# Antibody Fv mutants against Steinernema dynein light chain

The target is dynein light chain from Steinernema: MADAHMSIVKSTLTPTQKSFAIQCASESLEMYANNKSQLYKRIAREFNDKFGSGWQCCSDSDVECDEAICLKMDSTNIVIFKRKK

The starting Fv, numbered sequentially along each chain: VH: QVQLVESGAEVKKPGSSVKVSCKASGGSSSLFTASWVRQAPGQGPEWMGGIIPILDETKYAPKFQGRVTITADDFAGTVYMELSSLRSEDTAMYYCAKAGTFERDIILYVWGKGTTVTVSS VL: QSVLTQPPSVSAAPGQKVTISCSGSSSNIGSRYVSWYQQLPGTAPKLLIYDDSDRPSGIPDRFSGSKSGTSATLGITGLQTGDEADYYCGTSDSSLGNSAVFGGGTKLTVL

The two are predicted to dock like this:
């Protein structure tokens, strides 16, 4: 778990948002290793707190969106996104 | 299970500086979001500041602004705290801790064992 | 003199329950999430509760947290002698640039 590499599969985020997403996801995975629903809720909350409302987080890599980052860490997909209006 | 290990205990004279290091044990060399907290004998913890290395961001508690410098070395996989202009009141246990990249919250979810800094003349 | 105020001590017999209060203000507890930390004698603090009421993995459900207004409460049921420790509340404070702040601690004695 601590040695897993996080790869970026897709990203339309700013460099700051990308860096924040990578670190926030990594730390949240460490903190919520056995509770993925809390994992996604925490990441979404942190993104909304830092970048404003409208951000969501889930495991579905096929989400259609205007602003997104898709991270993959071993068996876990983390998709942070704003839905299209 | 990740453990944090601070550098060894130090005895310092007033007016000098101390630099304490912190490294995660267990083989992970990745830098982490860190906080430094001190605890004087018989007192509660006191947050000094923290660093988010991947964002190159630091934050310091107002009480320590100007005296504390927190840095990270990616090659060494190590986080550092330097406290300058030491006084006897700086005698305490100093802890590093993992903190999240949380905008409003600081949650210290892994703590090191701590290291003693003693300031005496 | 801590930003957050806790009673200096509490005590109860094994098997009983206790609560530990933490009093703050609108710039901290009233607008930020609260964490609780346990410090066993001679050891570093350990996270017990975060986000007001959530438990990390490995913390039994006899530890609970709650918040009302500018006050937070740690509850411990089924007291064991191994629970004898210092307990600290922590949060962030918007008037201090979201610096972390802690209570002065509560010593729990199990008699």
């Amino acid at each position: 778990m601590a040695d897993a590499h996080m790869s970026i599969v897709k990203s339309t985020l700013t460099p700051t948002q990308k860096s924040f997403a990578i670190q926030c996801a990594s730390e949240s995975l460490e903190m919520y290793a056995n509770n993925k629903s809390q994992l996604y809720k925490r990441i979404a909350r942190e993104f909304n707190d830092k970048f404003g409302s409208g951000w969501q987080c889930c495991s579905d890599s096929d989400v259609e969106c205007d602003e997104a980052i898709c991270l993959k860490m071993d068996s876990t997909n983390i998709v942070i996104f704003k839905r299209k209006k | 299970q990740v453990q944090l290990v601070e550098s060894g205990a130090e005895v310092k004279k007033p007016g000098s500086s101390v630099k304490v290091s912190c490294k995660a044990s267990g083989g992970s060399s990745s830098l982490f979001t860190a906080s430094w907290v001190r605890q004087a004998p018989g007192q509660g913890p006191e947050w000094m500041g923290g660093i988010i290395p991947i964002l190159d961001e630091t934050k310091y508690a107002p009480k320590f602004q100007g005296r504390v410098t927190i840095t990270a070395d990616d090659f060494a996989g190590t986080v550092y705290m330097e406290l300058s202009s030491l006084r006897s009141e700086d005698t305490a246990m100093y802890y590093c801790a993992k903190a999240g990249t949380f905008e409003r919250d600081i949650i210290l979810y892994v703590w090191g064992k701590g290291t003693t800094v003693t300031v005496s003349s | 003199q801590s930003v957050l105020t806790q009673p200096p001590s509490v005590s109860a017999a094994p098997g009983q329950k206790v609560t530990i209060s933490c009093s703050g203000s609108s710039s901290n507890i009233g607008s930020r999430y609260v964490s609780w930390y346990q410090q066993l004698p001679g050891t570093a603090p350990k996270l017990l509760i975060y986000d007001d009421s959530d438990r990390p993995s490995g913390i039994p459900d006899r530890f609970s947290g709650s918040k009302s207004g500018t006050s937070a409460t740690l509850g411990i049921t089924g007291l064991q002698t191994g629970d004898e420790a210092d307990y600290y509340c922590g949060t962030s404070d918007s008037s201090l640039g979201n610096s972390a702040v802690f209570g002065g601690g509560t010593k729990l004695t199990v008699l």

All structures and binding outcomes here are computed predictions, not measurements.

## Mutant 1

VH p.Gly100Ala + VH p.Thr101Trp, both in CDR-H3. VH Gly100 grazes target Glu27, while VH Thr101 hydrogen-bonds to it and lies against target Phe20 and Gln23. The prediction: a worse binder than the starting design, our first reference.

The Fv repositions, and both new residues only skim the target. Losing the threonine's hydrogen bonds while adding a bulky indole probably unseats the loop.

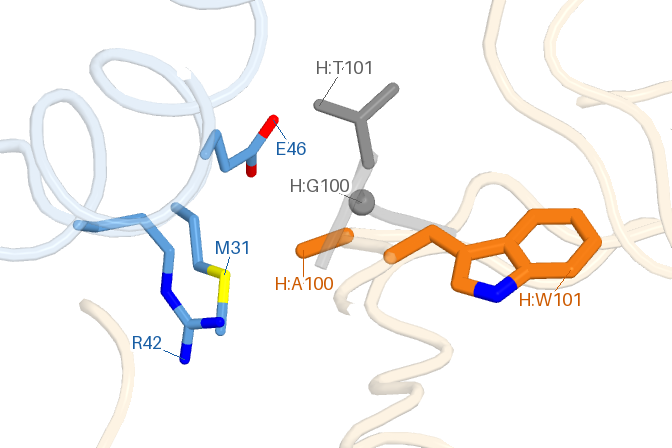
VH p.Gly100Ala + VH p.Thr101Trp near target Met31, Arg42 and Glu46, with the old binder laid onto the new pose (old side chains gray, new orange, target blue). The close-ups each come from a single predicted structure, whose polar contacts are dashed; the discussion ignores those that don't recur across predictions.

## Mutant 2

VH p.Leu31Ala + VH p.Arg104Ser. VH Leu31 brushes target Gln23, and VH Arg104 rests against target Asp49. Seemingly, predicted affinity is lower than the reference's.

The serine hydrogen-bonds to target Arg45, Glu46 and Asp49, but VH Phe102 leaves target Met31 and Arg42. Exposed hydrogen bonds compete with water, so they may not repay the lost packing.

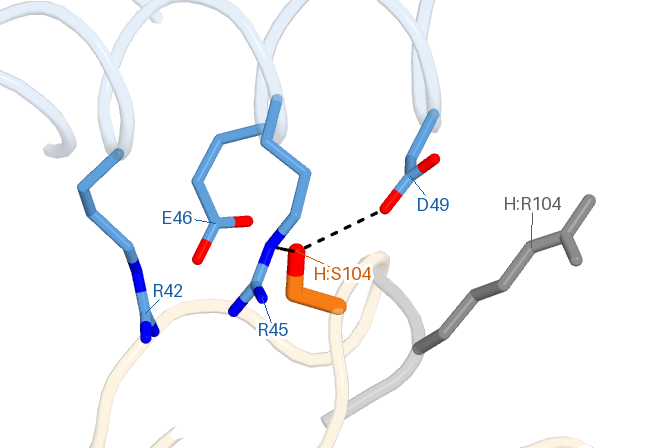
VH p.Arg104Ser with target Arg42, Arg45, Glu46 and Asp49.

## Mutant 3

VH p.Leu31Ser + VH p.Glu57Ile + VL p.Tyr33Phe. The VH residues lightly touch target Gln23 and Lys50, respectively; VL Tyr33 lies against target Arg45 and hydrogen-bonds to it. What this does, basically, is reduce predicted binding.

The serine bonds to target Gln23, the isoleucine finds no lasting partner, and the phenylalanine keeps the packing without the hydrogen bond. Removing a negative charge near target Lys50 may contribute, though no mutation is isolated.

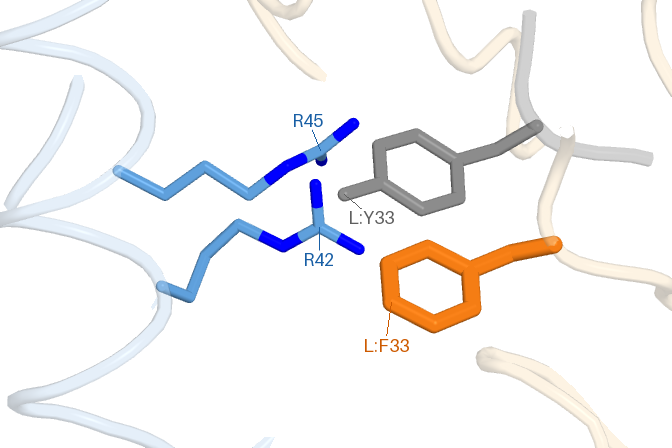
VL p.Tyr33Phe with target Arg42 and Arg45.

## Mutant 4

VH p.Ile54Val + VH p.Glu103Tyr. VH Ile54, in CDR-H2, contacts target Gln23. VH Glu103 salt-bridges to target Lys50, lies against target Asp49 and makes a backbone hydrogen bond to target Glu46. Computationally, this binder compares favorably and becomes the reference.

The valine touches target Ser19 and Gln23, and the tyrosine spans target Phe20, Asp49 and Lys50. A ring plausibly suits this spot because it covers nonpolar surface and removes a charge beside two target acids, although the valine may share the credit.

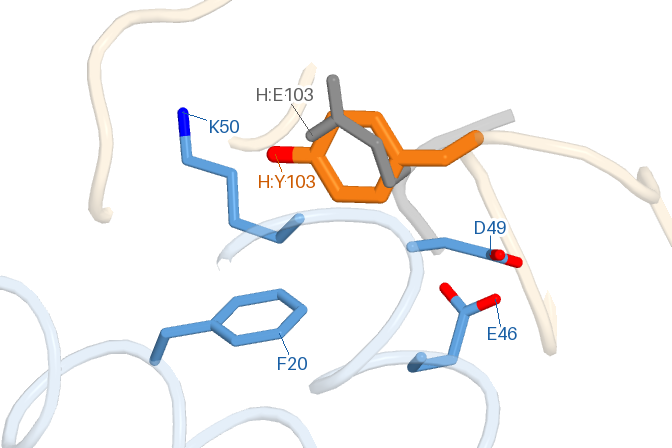
VH p.Glu103Tyr with target Phe20, Glu46, Asp49 and Lys50.

## Mutant 5

VH p.Gly27Ala + VH p.Ser30Thr + VH p.Tyr103Trp. VH Gly27 has no regular partner, VH Ser30 touches target Ala2, and VH Tyr103 covers target Phe20, Asp49 and Lys50. The prediction: a much worse binder.

The Fv sits differently, the tryptophan only grazes target Lys50, and neither new CDR-H1 residue holds a contact. The indole may be too large here, but the other mutations could also distort their loop.

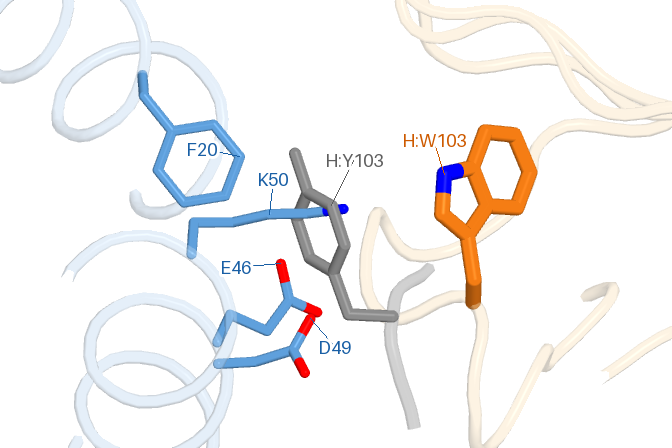
VH p.Tyr103Trp with target Phe20, Glu46, Asp49 and Lys50.

## Mutant 6

VH p.Asp105Gln + VL p.Asp54His. In the reference, these aspartates make only glancing contact with target Arg45 and Gln38, respectively. Predicted affinity appears about the same, so the reference stays.

The glutamine remains marginal, while the histidine settles against target Gln38. Neither acid seems essential in this pose.

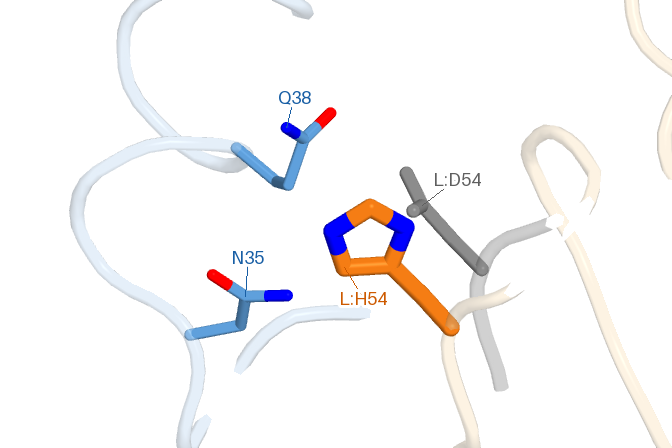
VL p.Asp54His with target Asn35 and Gln38.

## Mutant 7

VH p.Ser28Arg + VH p.Ile52Tyr + VH p.Tyr109Arg. VH Ser28 has no consistent contact, and VH Ile52 brushes target Phe20. VH Tyr109 lies against target Glu30 and Met31, hydrogen-bonding to the former. Basically, this leaves predicted binding about as it was.

VH Arg28 reaches target Glu30 and salt-bridges to target Asp74, and VH Tyr52 meets target Phe20 and Gln23. VH Arg109 keeps only target Met31, which VH Ile107 lets go. Gains and losses may cancel.

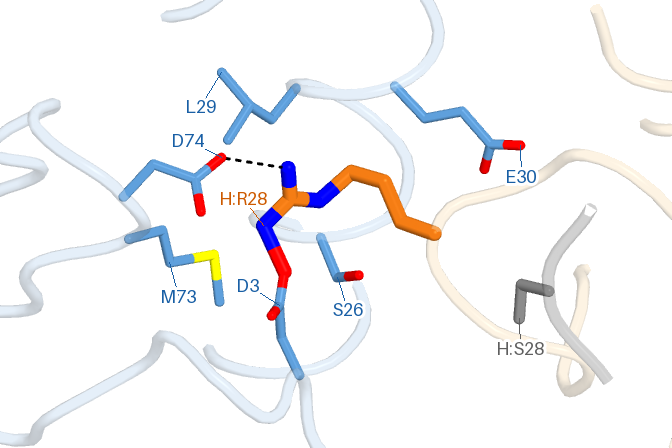
VH p.Ser28Arg with target Asp3, Ser26, Leu29, Glu30, Met73 and Asp74, the old binder laid onto the new pose.

## Mutant 8

VH p.Gly100Tyr + VH p.Thr101Gly. VH Gly100 now makes a backbone hydrogen bond to target Arg42, and VH Thr101 sits against target Arg42 and Glu46. The modelled binder outperforms the reference and replaces it.

The tyrosine nestles among target Glu27, Ser28, Met31, Tyr32, Arg42 and Glu46, hydrogen-bonding to the serine. It apparently fills a hollow that glycine left empty, while the new glycine next door may give it room.

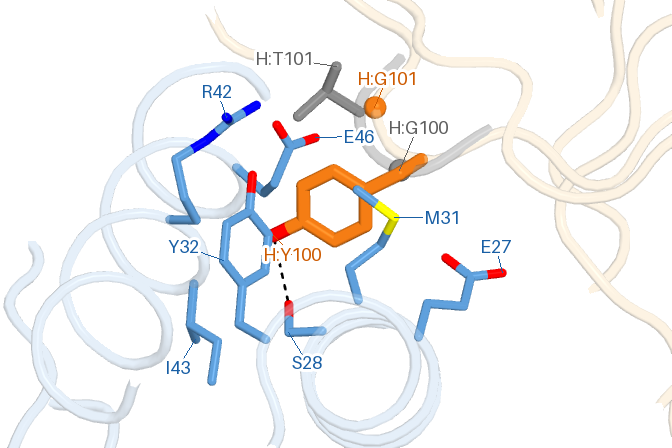
VH p.Gly100Tyr + VH p.Thr101Gly with target Glu27, Ser28, Met31, Tyr32, Arg42, Ile43 and Glu46.

## Mutant 9

VH p.Tyr109Gln + VL p.Tyr33Phe + VL p.Tyr50Ser. In order, these tyrosines contact target Glu30 and Met31, target Arg45, and target Met31 and Tyr32. The prediction: essentially no change in binding.

The glutamine retains target Met31, the serine hardly reaches it, and the phenylalanine touches target Arg42 and Arg45. VL Leu47 now meets target Met31, and CDR-L2 gains hydrogen bonds to target Asn35 and Gln38, perhaps compensating for the missing rings.

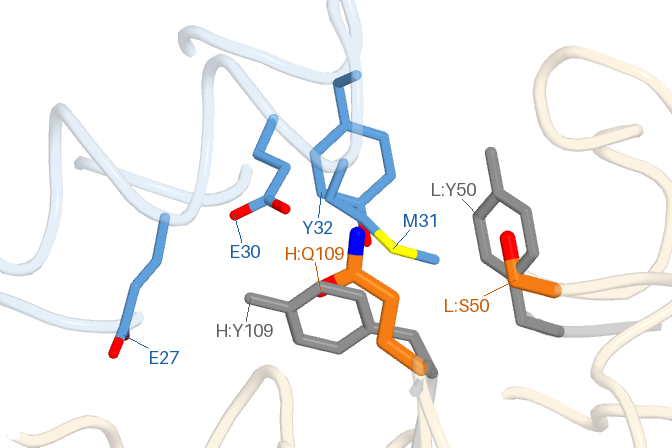
VH p.Tyr109Gln + VL p.Tyr50Ser with target Glu27, Glu30, Met31 and Tyr32.

## Mutant 10

VH p.Phe102Tyr + VH p.Asp105Lys + VL p.Tyr50Val. VH Phe102 skims target Glu46, VH Asp105 now salt-bridges to target Arg45, and framework residue VL Tyr50 covers target Met31 and Tyr32. Seemingly, computed affinity drops below the reference's.

The new tyrosine gains contacts, including a hydrogen bond to target Glu27, while the valine keeps only target Met31. The lysine lands near target Arg42. Since neutral glutamine was tolerated at that position, charge repulsion is a reasonable suspect.

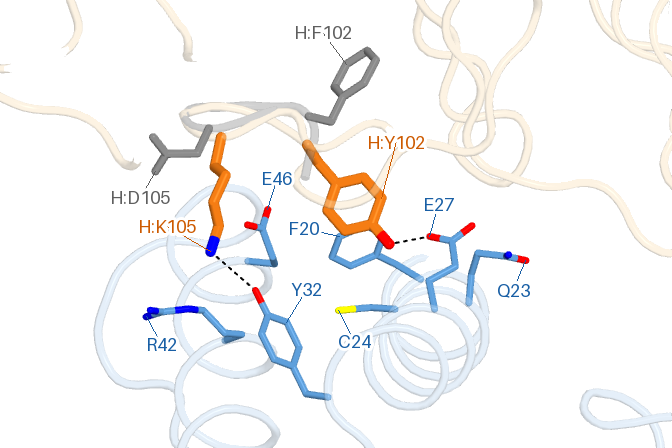
VH p.Phe102Tyr + VH p.Asp105Lys with target Phe20, Gln23, Cys24, Glu27, Tyr32, Arg42 and Glu46.

## Mutant 11

VH p.Phe32Ser + VH p.Leu55Phe + VH p.Lys98Thr. VH Phe32 brushes target Gln23 and Glu27, VH Leu55 contacts target Phe20 and Lys50, and VH Lys98 salt-bridges to target Glu30. The net effect is to weaken predicted binding.

The new phenylalanine also reaches target Thr16 and Ser19, the serine stays peripheral, and the threonine loses the target. The missing salt bridge may matter, as may the loss of a ring that could support CDR-H1.

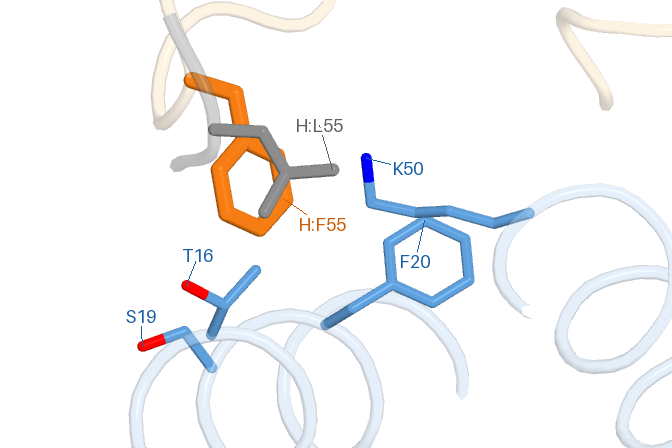
VH p.Leu55Phe with target Thr16, Ser19, Phe20 and Lys50.

## Mutant 12

VH p.Ile52Leu + VL p.Tyr33Glu + VL p.Asp51Thr. VH Ile52 grazes target Phe20, and VL Tyr33 leans on target Arg45. VL Asp51 hydrogen-bonds to target Tyr32 and salt-bridges to target Arg42. Computationally, this binder is comparable to the reference.

The leucine sits more firmly against target Phe20, the threonine preserves the hydrogen bond, and the glutamate pairs with target Arg42 and Arg45. One acid seems to stand in for another.

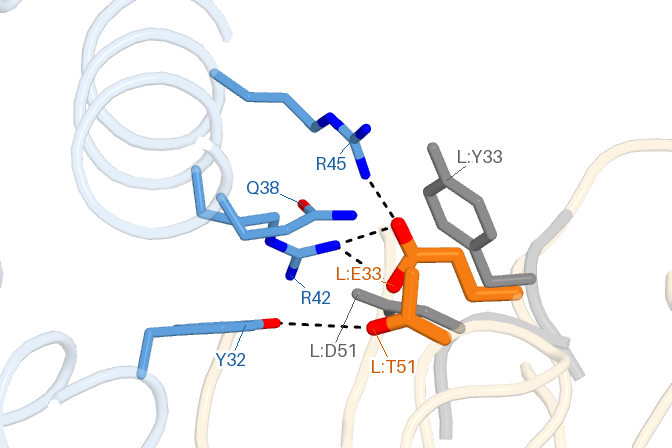
VL p.Tyr33Glu + VL p.Asp51Thr with target Tyr32, Gln38, Arg42 and Arg45.

## Mutant 13

VH p.Val54Ile + VH p.Tyr100Ala + VH p.Gly101Trp. VH Val54 touches target Ser19 and Gln23, VH Tyr100 fills the hollow by target Met31, and VH Gly101 skims target Glu46. The prediction: a worse binder.

The Fv moves. The isoleucine keeps only target Gln23, the alanine only target Met31, and the tryptophan makes just a backbone hydrogen bond to target Glu27. As in mutant 1, the bulk probably sits one position away from where it fits.

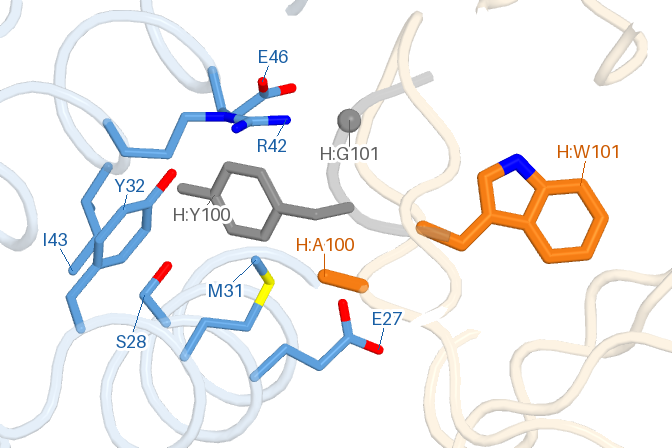
VH p.Tyr100Ala + VH p.Gly101Trp with target Glu27, Ser28, Met31, Tyr32, Arg42, Ile43 and Glu46.

## Mutant 14

VH p.Tyr100Trp + VH p.Tyr109Leu. The first tyrosine occupies the hollow and hydrogen-bonds to target Ser28; the second contacts target Glu30 and Met31. Predicted affinity seems level with the reference's.

The tryptophan extends to target Cys24 and Ile43 and bonds to target Tyr32, so the hollow apparently accepts a larger ring. The leucine keeps target Met31, but both it and VH Lys98 lose target Glu30, possibly offsetting any gain.

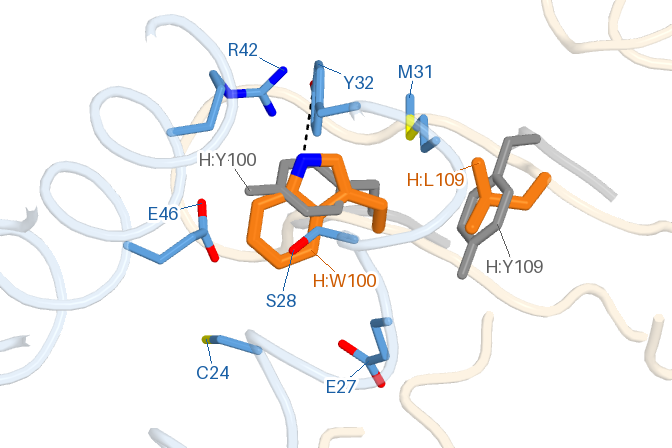
VH p.Tyr100Trp + VH p.Tyr109Leu with target Cys24, Glu27, Ser28, Met31, Tyr32, Arg42 and Glu46.

## Mutant 15

VH p.Ile52Leu + VH p.Tyr100Ile + VL p.Tyr33Ile. VH Ile52 brushes target Phe20, VH Tyr100 sits in the hollow, and VL Tyr33 rests against target Arg45. What this does, basically, is boost predicted binding, giving a new reference.

The leucine engages target Phe20, and VH Ile100 contacts target Glu27, Met31 and Arg42. VL Ile33 only grazes target Arg42, which VH Asp105 now salt-bridges. Smaller side chains may let the loops seat better, but the contacts don't fully explain the gain.

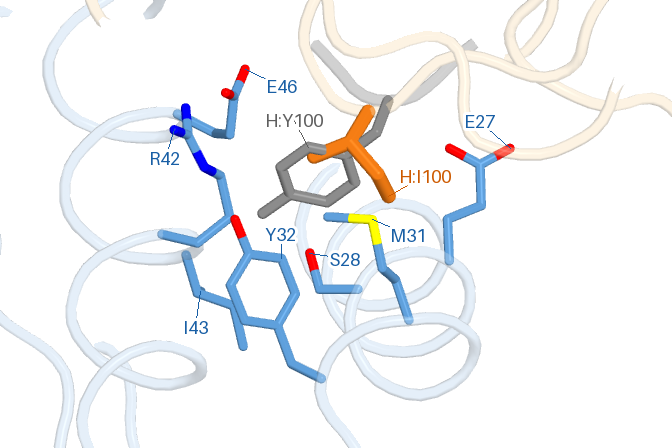
VH p.Tyr100Ile with target Glu27, Ser28, Met31, Tyr32, Arg42, Ile43 and Glu46.

## What this target wants

Mutant 15 is the best design overall, with a confidently modelled interface and far better predicted binding than the start. It carries VH p.Ile52Leu + VH p.Ile54Val + VH p.Gly100Ile + VH p.Thr101Gly + VH p.Glu103Tyr + VL p.Tyr33Ile.

Its sequence: VH: QVQLVESGAEVKKPGSSVKVSCKASGGSSSLFTASWVRQAPGQGPEWMGGILPVLDETKYAPKFQGRVTITADDFAGTVYMELSSLRSEDTAMYYCAKAIGFYRDIILYVWGKGTTVTVSS VL: QSVLTQPPSVSAAPGQKVTISCSGSSSNIGSRIVSWYQQLPGTAPKLLIYDDSDRPSGIPDRFSGSKSGTSATLGITGLQTGDEADYYCGTSDSSLGNSAVFGGGTKLTVL

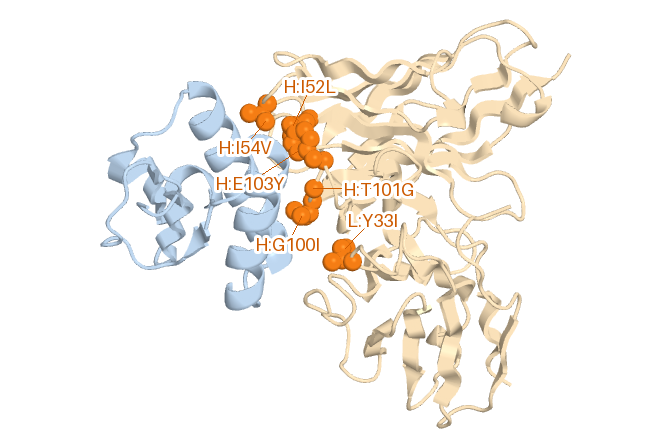
The whole final complex, with the target pale blue, the binder pale orange and side chains that differ from the start as orange spheres.

Mutations always came in groups, so single-position preferences are inferences. The predictions favor covering two patches on the target's helices. Near target Met31, VH position 100 wants a substantial hydrophobic or aromatic side chain, with glycine beside it at 101. VH Ile107, VH Tyr109 and VL Tyr50 complete that cover, though either tyrosine can be replaced in some combinations. Around target Phe20, the preference is for VH Tyr103 alongside aliphatic residues at VH 52, 54 and 55.

The favored design surrounds this packing with complementary polar groups. VH Asp105 and VL Asp51 face the basic patch of target Arg42 and Arg45. VH Glu57 pairs with target Lys50, VH Lys98 with target Glu30, and VH Arg104 with target Asp49, while VH Thr33 hydrogen-bonds to target Glu27.

The predictions argue against VH Ala100 paired with VH Trp101, tryptophan at VH 103, and a positive charge at VH 105. They also discourage judging a mutation by its new contacts alone, since those often come at the cost of contacts elsewhere.